Designing a minibinder against a bacterial heme-binding protein

The site on this bacterial heme-binding protein poses a problem of mixed chemistry: phenylalanines, leucines and a methionine lie among arginines, acids and amides. A binder has to cover greasy surface while accommodating the polar groups beside it. Ours has 63 residues and faces the site with two helices.

Target sequence: MIRSIVLSASLLAATAVSAQDLPTAPYLPLDMAQKAAQAALDACAAEGYAVSVAVVERSGATKVLVKADNSGPHTTGSSIGKAFTSASLGRDTAGLANFIGENPQNDGLRDMDSRLVIQAGGLPVRIGGVLVAGIGVGGAPSGDIDATCARAGLDAIGAE

Starting binder: MKYKDLTSEERKKLASENFDKIKDAMEEAYEKAEAEIEEDDTPEERDEIIDARFNEALEELFS

All structures and effects here are computed, with each outcome taken from a model's assessment of the predicted interface, and nothing is measured. Each mutant is built on and compared with the parent sequence, meaning the best binder so far. Mutations are always in the binder.

Mutant 1. M26->E replaces a methionine in helix 1 that rests against target L109. In this variant, the binder's predicted hold on the target is weaker. The glutamate lies against target L89 and R91 instead, and binder D47 loses its salt bridge to R91. A charge probably sits poorly among these leucines, so the parent stays.

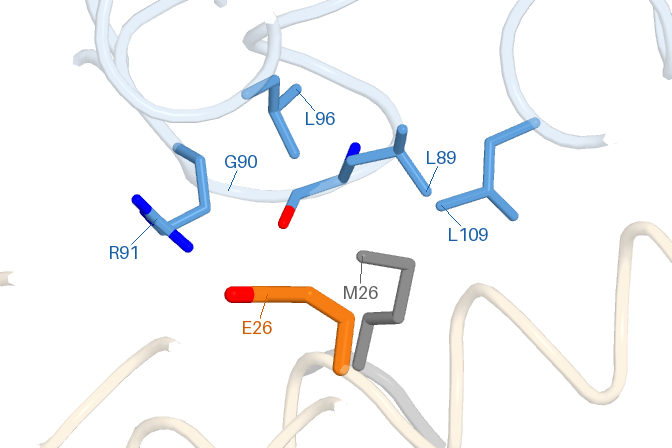
M26->E near target L89, R91 and L109, with the old side chain gray, the new one orange and target residues blue. In every panel, a dashed line is a polar contact in that particular model; some don't hold up in repeat predictions, and the text doesn't count them.

Mutant 2. Y3->M, S8->A and E27->S come together. Y3, in the N-terminal loop, grazes target Q105 and N106; in helix 1, S8 hydrogen-bonds to target D107 and E27 pairs with target R58. Binding holds roughly steady, per the model. M3 lies against Q105 while both polar links disappear, suggesting that they are dispensable or their loss is offset. None of the three is kept.

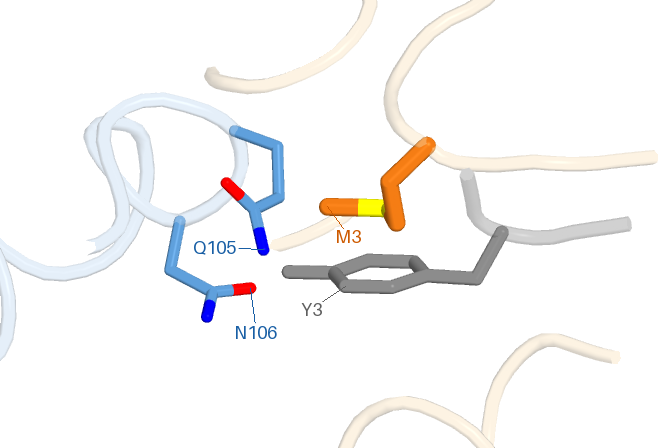
Y3->M beside target Q105 and N106.

Mutant 3. D51->M removes a helix 2 aspartate that forms a salt bridge with target R91 and touches target F99. Carrying it, the binder is predicted to be severely impaired relative to the parent. The model cannot place it reliably on the target. Methionine could suit the phenylalanine but cannot balance the arginine's charge, which may matter more.

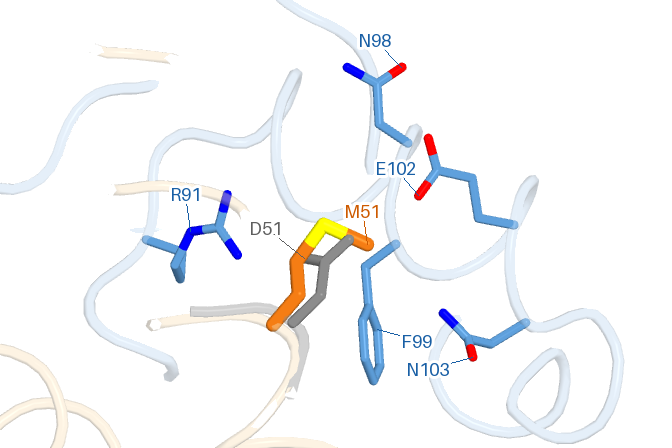
D51->M near target R91, F99 and N103.

Mutant 4. F19->N exchanges a helix 1 ring that contacts target F84, M112 and D113 for a small amide. The modelled hold on the target is weaker. N19 hydrogen-bonds to D113 and the backbone of M112, but no longer reaches F84. The new bonds apparently do not repay the lost nonpolar packing.

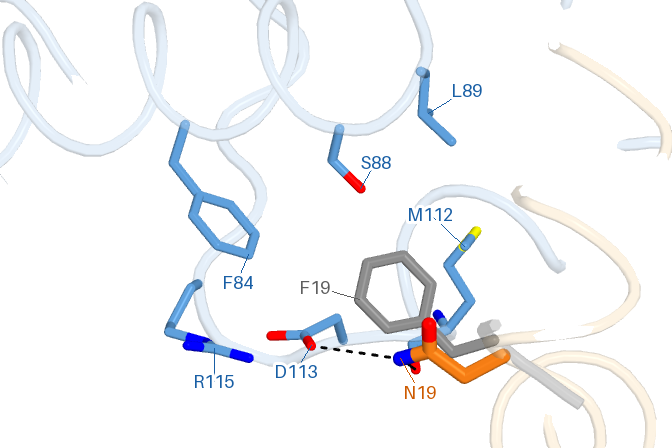
F19->N among target F84, M112 and D113.

Mutant 5. S8->A, now alone, deletes the hydroxyl that bonds to target D107. Predicted binding stays about level. Alanine only brushes the aspartate, so that hydrogen bond seems worth little, perhaps because water can replace it. The parent is retained.

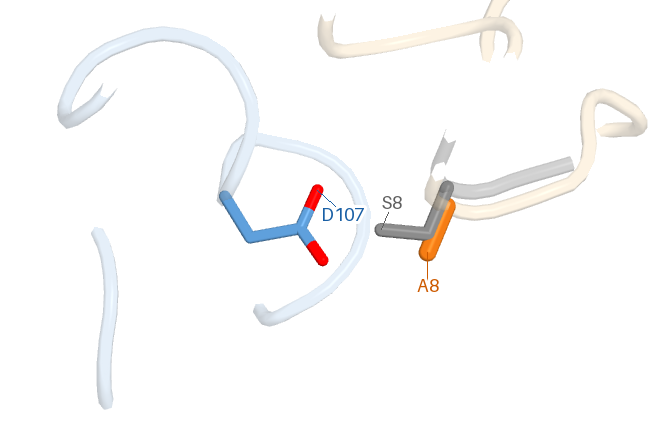
S8->A beside target D107.

Mutant 6. I50->D alters a helix 2 isoleucine that leans on target R91. Compared with the parent, this binder is greatly impaired in computed binding. The aspartate hardly meets R91, and binder D47 loses its salt bridge to it. An arginine offers a hydrocarbon stem as well as a charge, and isoleucine probably supports that stem where a third acid would crowd binder D47 and D51.

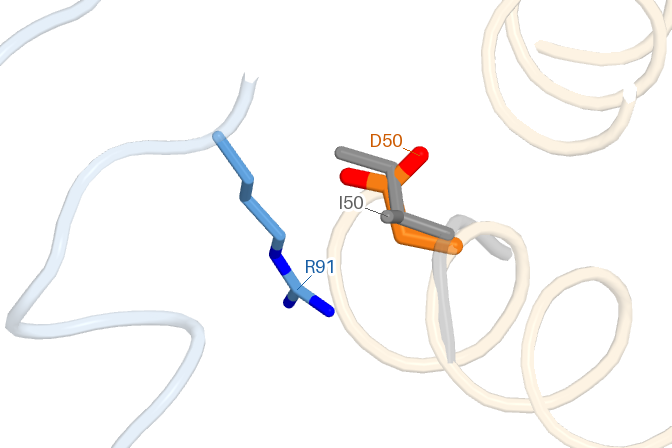
I50->D beside target R91.

Mutant 7. M26->Q, E27->S and D51->H change residues that contact target L109, R58, and R91 with F99, respectively. The binder's predicted hold is far weaker, and no dependable binding arrangement emerges. The blame cannot be divided, although losing D51 again fits the result of mutant 3.

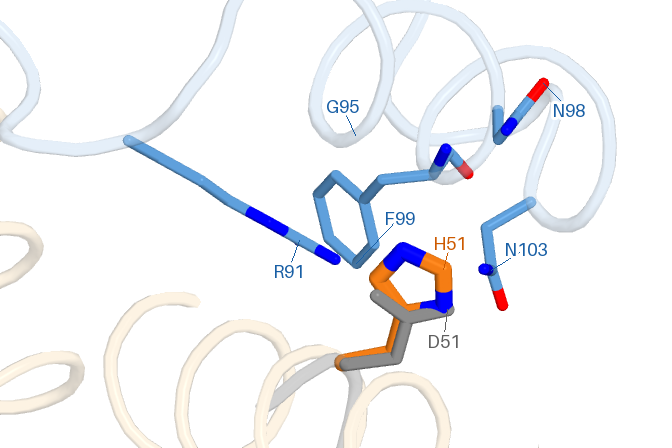
D51->H, laid onto the parent's pose, near target R91, F99 and N103.

Mutant 8. R11->A trims a helix 1 arginine that pairs with target D107, lies against target Q105 and hydrogen-bonds to its backbone. Binding is about the same, per the model. Alanine still touches Q105, and binder Y3 gains a hydrogen bond to target N106, while binder N55 and L58 each lose a contact. The arginine's polar links appear replaceable, but with no gain the parent stays.

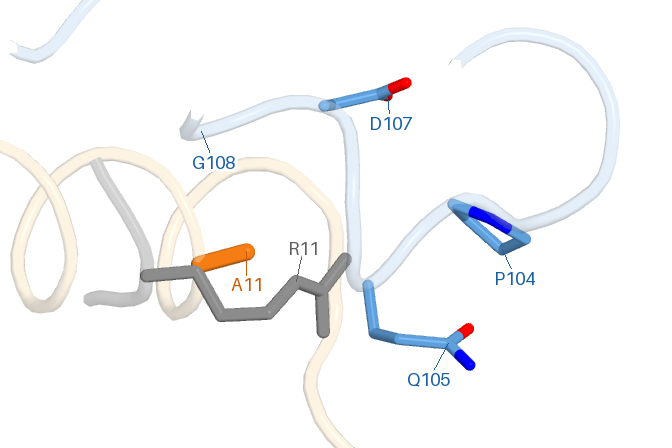
R11->A beside target Q105 and D107.

Mutant 9. K12->R swaps one positive charge for another in helix 1, where the lysine lies against target D111 in a salt bridge. Relative to the parent, the binder is impaired in predicted binding. Arginine keeps the bridge and also touches target G108, so the contacts do not explain the drop.

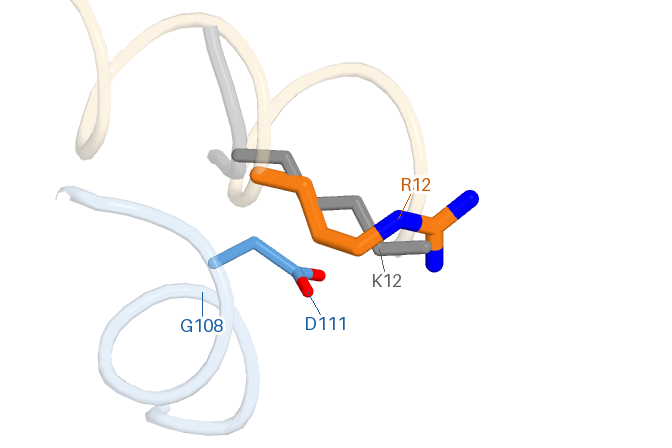
K12->R beside target G108 and D111.

Mutant 10. D51->W puts a large ring in place of the acid that meets target R91 and F99. The computed hold on the target is much weaker. Tryptophan spreads over target R91, G95, L96 and F99, but the salt bridge is gone and binder D47 sits close to the like-charged target D92. As with methionine, nonpolar bulk seems no substitute for pairing with R91.

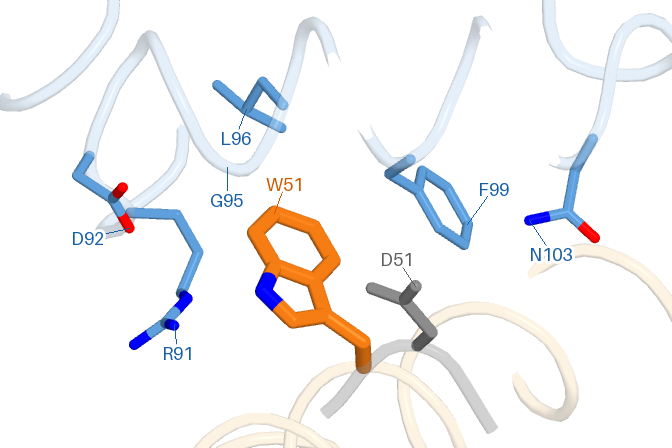
D51->W among target R91, G95, L96 and F99.

Mutant 11. F19->I, F54->V and N55->L are combined. F19 contacts target F84, M112 and D113; in helix 2, F54 lies on target R91 and F99, while N55 touches F99 and hydrogen-bonds to target N103 and N106. Modelled binding falls steeply, and the binder's position becomes uncertain. Losing two rings and an amide probably weakens the grip of both helices, though no single mutation can be blamed.

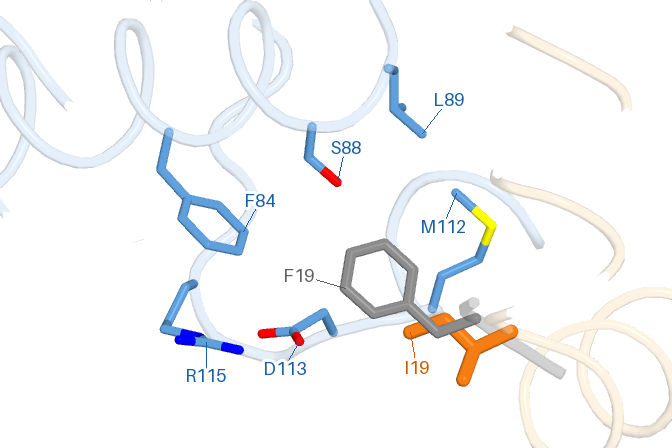
F19->I near target F84, M112 and D113.

Mutant 12. F19->M offers a flexible nonpolar chain in place of the ring against target F84, M112 and D113. This binder is predicted to bind less well than the parent. Methionine reaches the same three residues, so the difference presumably lies in the fit. Together with mutant 4, this suggests a preference for a broad, rigid aromatic face.

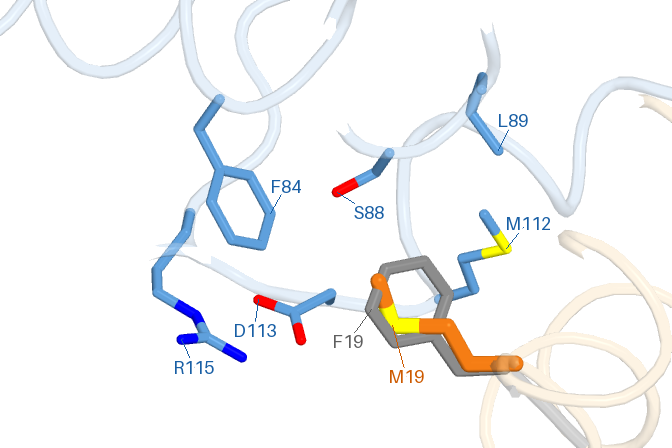
F19->M among target F84, M112 and D113.

Mutant 13. A15->G removes the helix 1 methyl group that rests on target G108. The binder's hold is predicted to be far weaker, and the model settles on no reliable complex. Glycine gives up that contact and tends to destabilize helices, and either effect could be responsible.

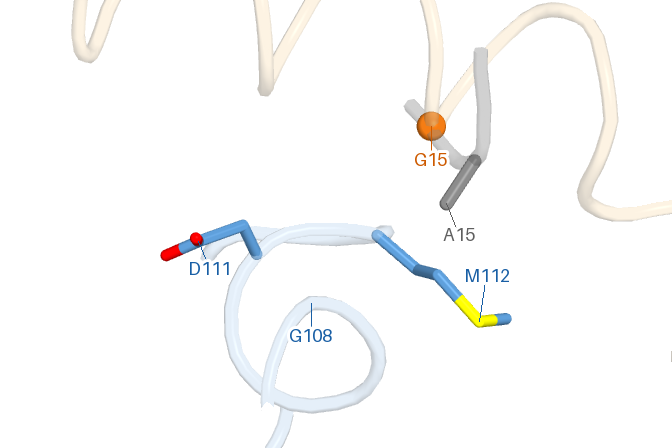
A15->G near target G108, D111 and M112.

Mutant 14. S16->K lengthens a helix 1 residue that touches target M112. Binding rises, per the model, and this becomes the parent sequence. Lysine contacts the same methionine and forms no new salt bridge. Its long stem may cover M112 better, or its greater helix propensity may help, but the contacts leave the cause open.

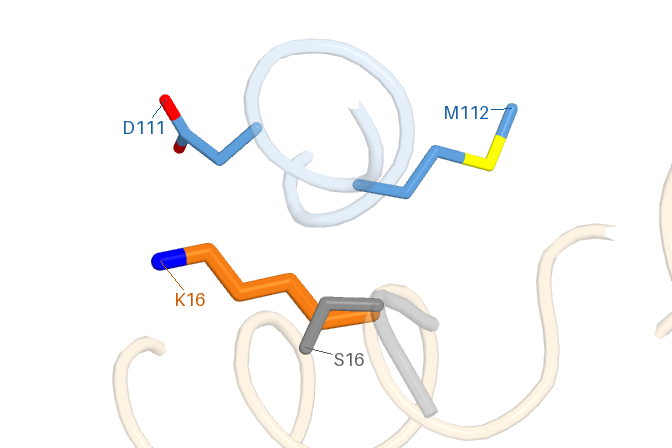
S16->K beside target D111 and M112.

Mutant 15. S8->K places a positive charge where serine hydrogen-bonds to target D107. Against the new parent, the binder is severely impaired in computed binding. K8 finds no stable partner, and binder K12, F19 and K23 lose contacts with target D111, F84 and S88, respectively. Since alanine was tolerated earlier, a shift along helix 1 seems a likelier cause than the missing hydroxyl.

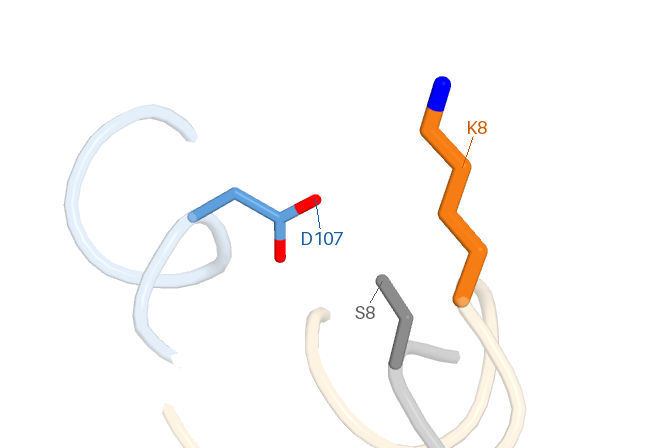
S8->K beside target D107.

Mutant 16. S8->K is joined by M26->F and N55->Q. In the parent, S8 bonds to target D107, M26 only skims target L89, L96 and L109, and N55 touches target F99 and bonds to target N103 and N106. The predicted hold is stronger, and all three are carried forward. K8 lies against D107, F26 fits against L89 and L109, and Q55 keeps F99 and N106. Binder F54 and L58 also reach L96 and L109, respectively. Better coverage of the leucines is a plausible reason, though neither M26->F nor N55->Q is tested alone. The effect of S8->K evidently depends on its company.

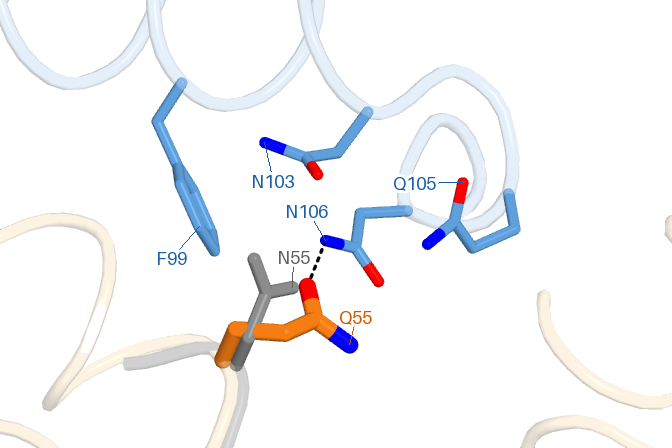
N55->Q among target F99, N103, Q105 and N106.

Mutant 17. A15->F enlarges the alanine that now touches target G108 and L109. Modelled binding rises, making this the parent sequence. The ring spans target N106, G108, L109 and M112, probably using the room left by the glycine's lack of a side chain. That packing seems to outweigh several losses, including binder K12's salt bridge to target D111 and binder K8's contact with target D107.

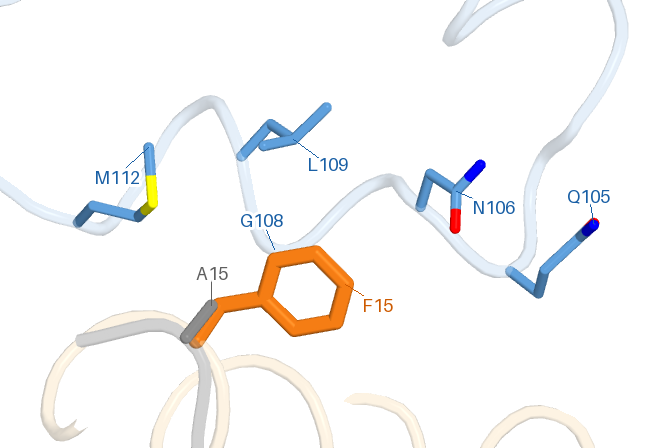
A15->F among target N106, G108, L109 and M112.

Mutant 18. R11->K, K12->N and I50->V shorten residues that contact target Q105 and D107, D111, and R91, respectively. Carrying them, the binder is impaired in predicted binding relative to the parent. K11 touches Q105 without the arginine's polar bonds, N12 leaves D111, and V50 stays on R91. Binder K8 gains a salt bridge to D107, but binder F26 loses target L109. Several small losses may add up, and the parent stays.

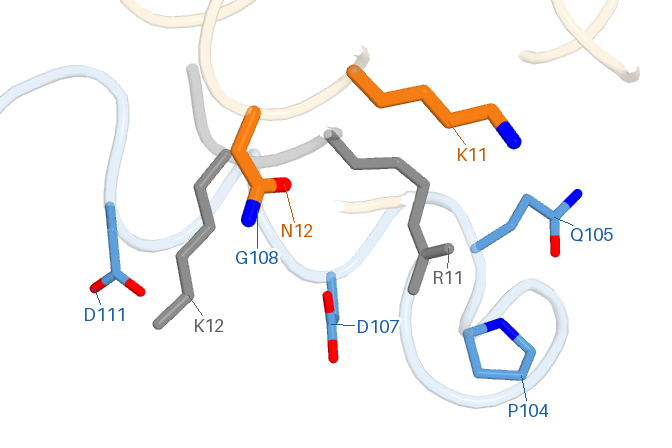
R11->K and K12->N near target Q105, D107 and D111.

The best design is mutant 17, which carries S8->K, A15->F, S16->K, M26->F and N55->Q. Its interface is modelled with confidence, and it is predicted to bind far better than the starting binder.

Final binder: MKYKDLTKEERKKLFKENFDKIKDAFEEAYEKAEAEIEEDDTPEERDEIIDARFQEALEELFS

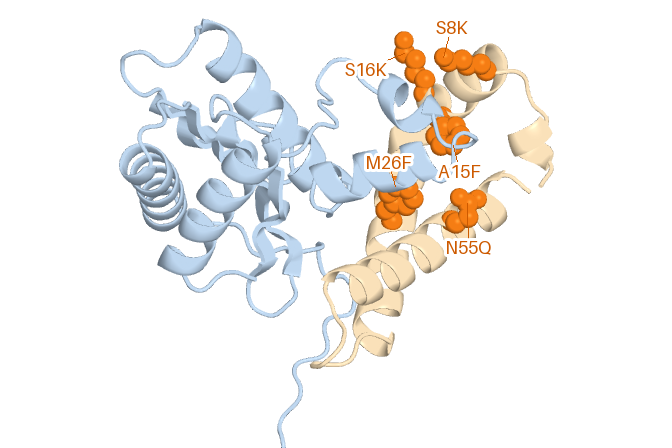
The final complex, with the target pale blue, the binder pale orange and side chains that differ from the start as orange spheres.

The predictions favor aromatic packing from helix 1: phenylalanine at binder position 15 over target G108, L109 and M112, and at 19 against target F84 and M112. A third at 26, against target L89 and L109, is favored as part of a combination, and lysine does better than serine at 16. On helix 2, they favor aspartate at 51 to pair with target R91 and a nonpolar residue at 50 to support that arginine, while binder F54, Q55 and L58 cover target F99. The polar links from binder positions 8, 11 and 27 appear more negotiable. The changes to avoid, by these predictions, are acids at 26 or 50, glycine at 15, loss of the ring at 19 or the charge at 51, arginine at 12, and lysine at 8 on its own.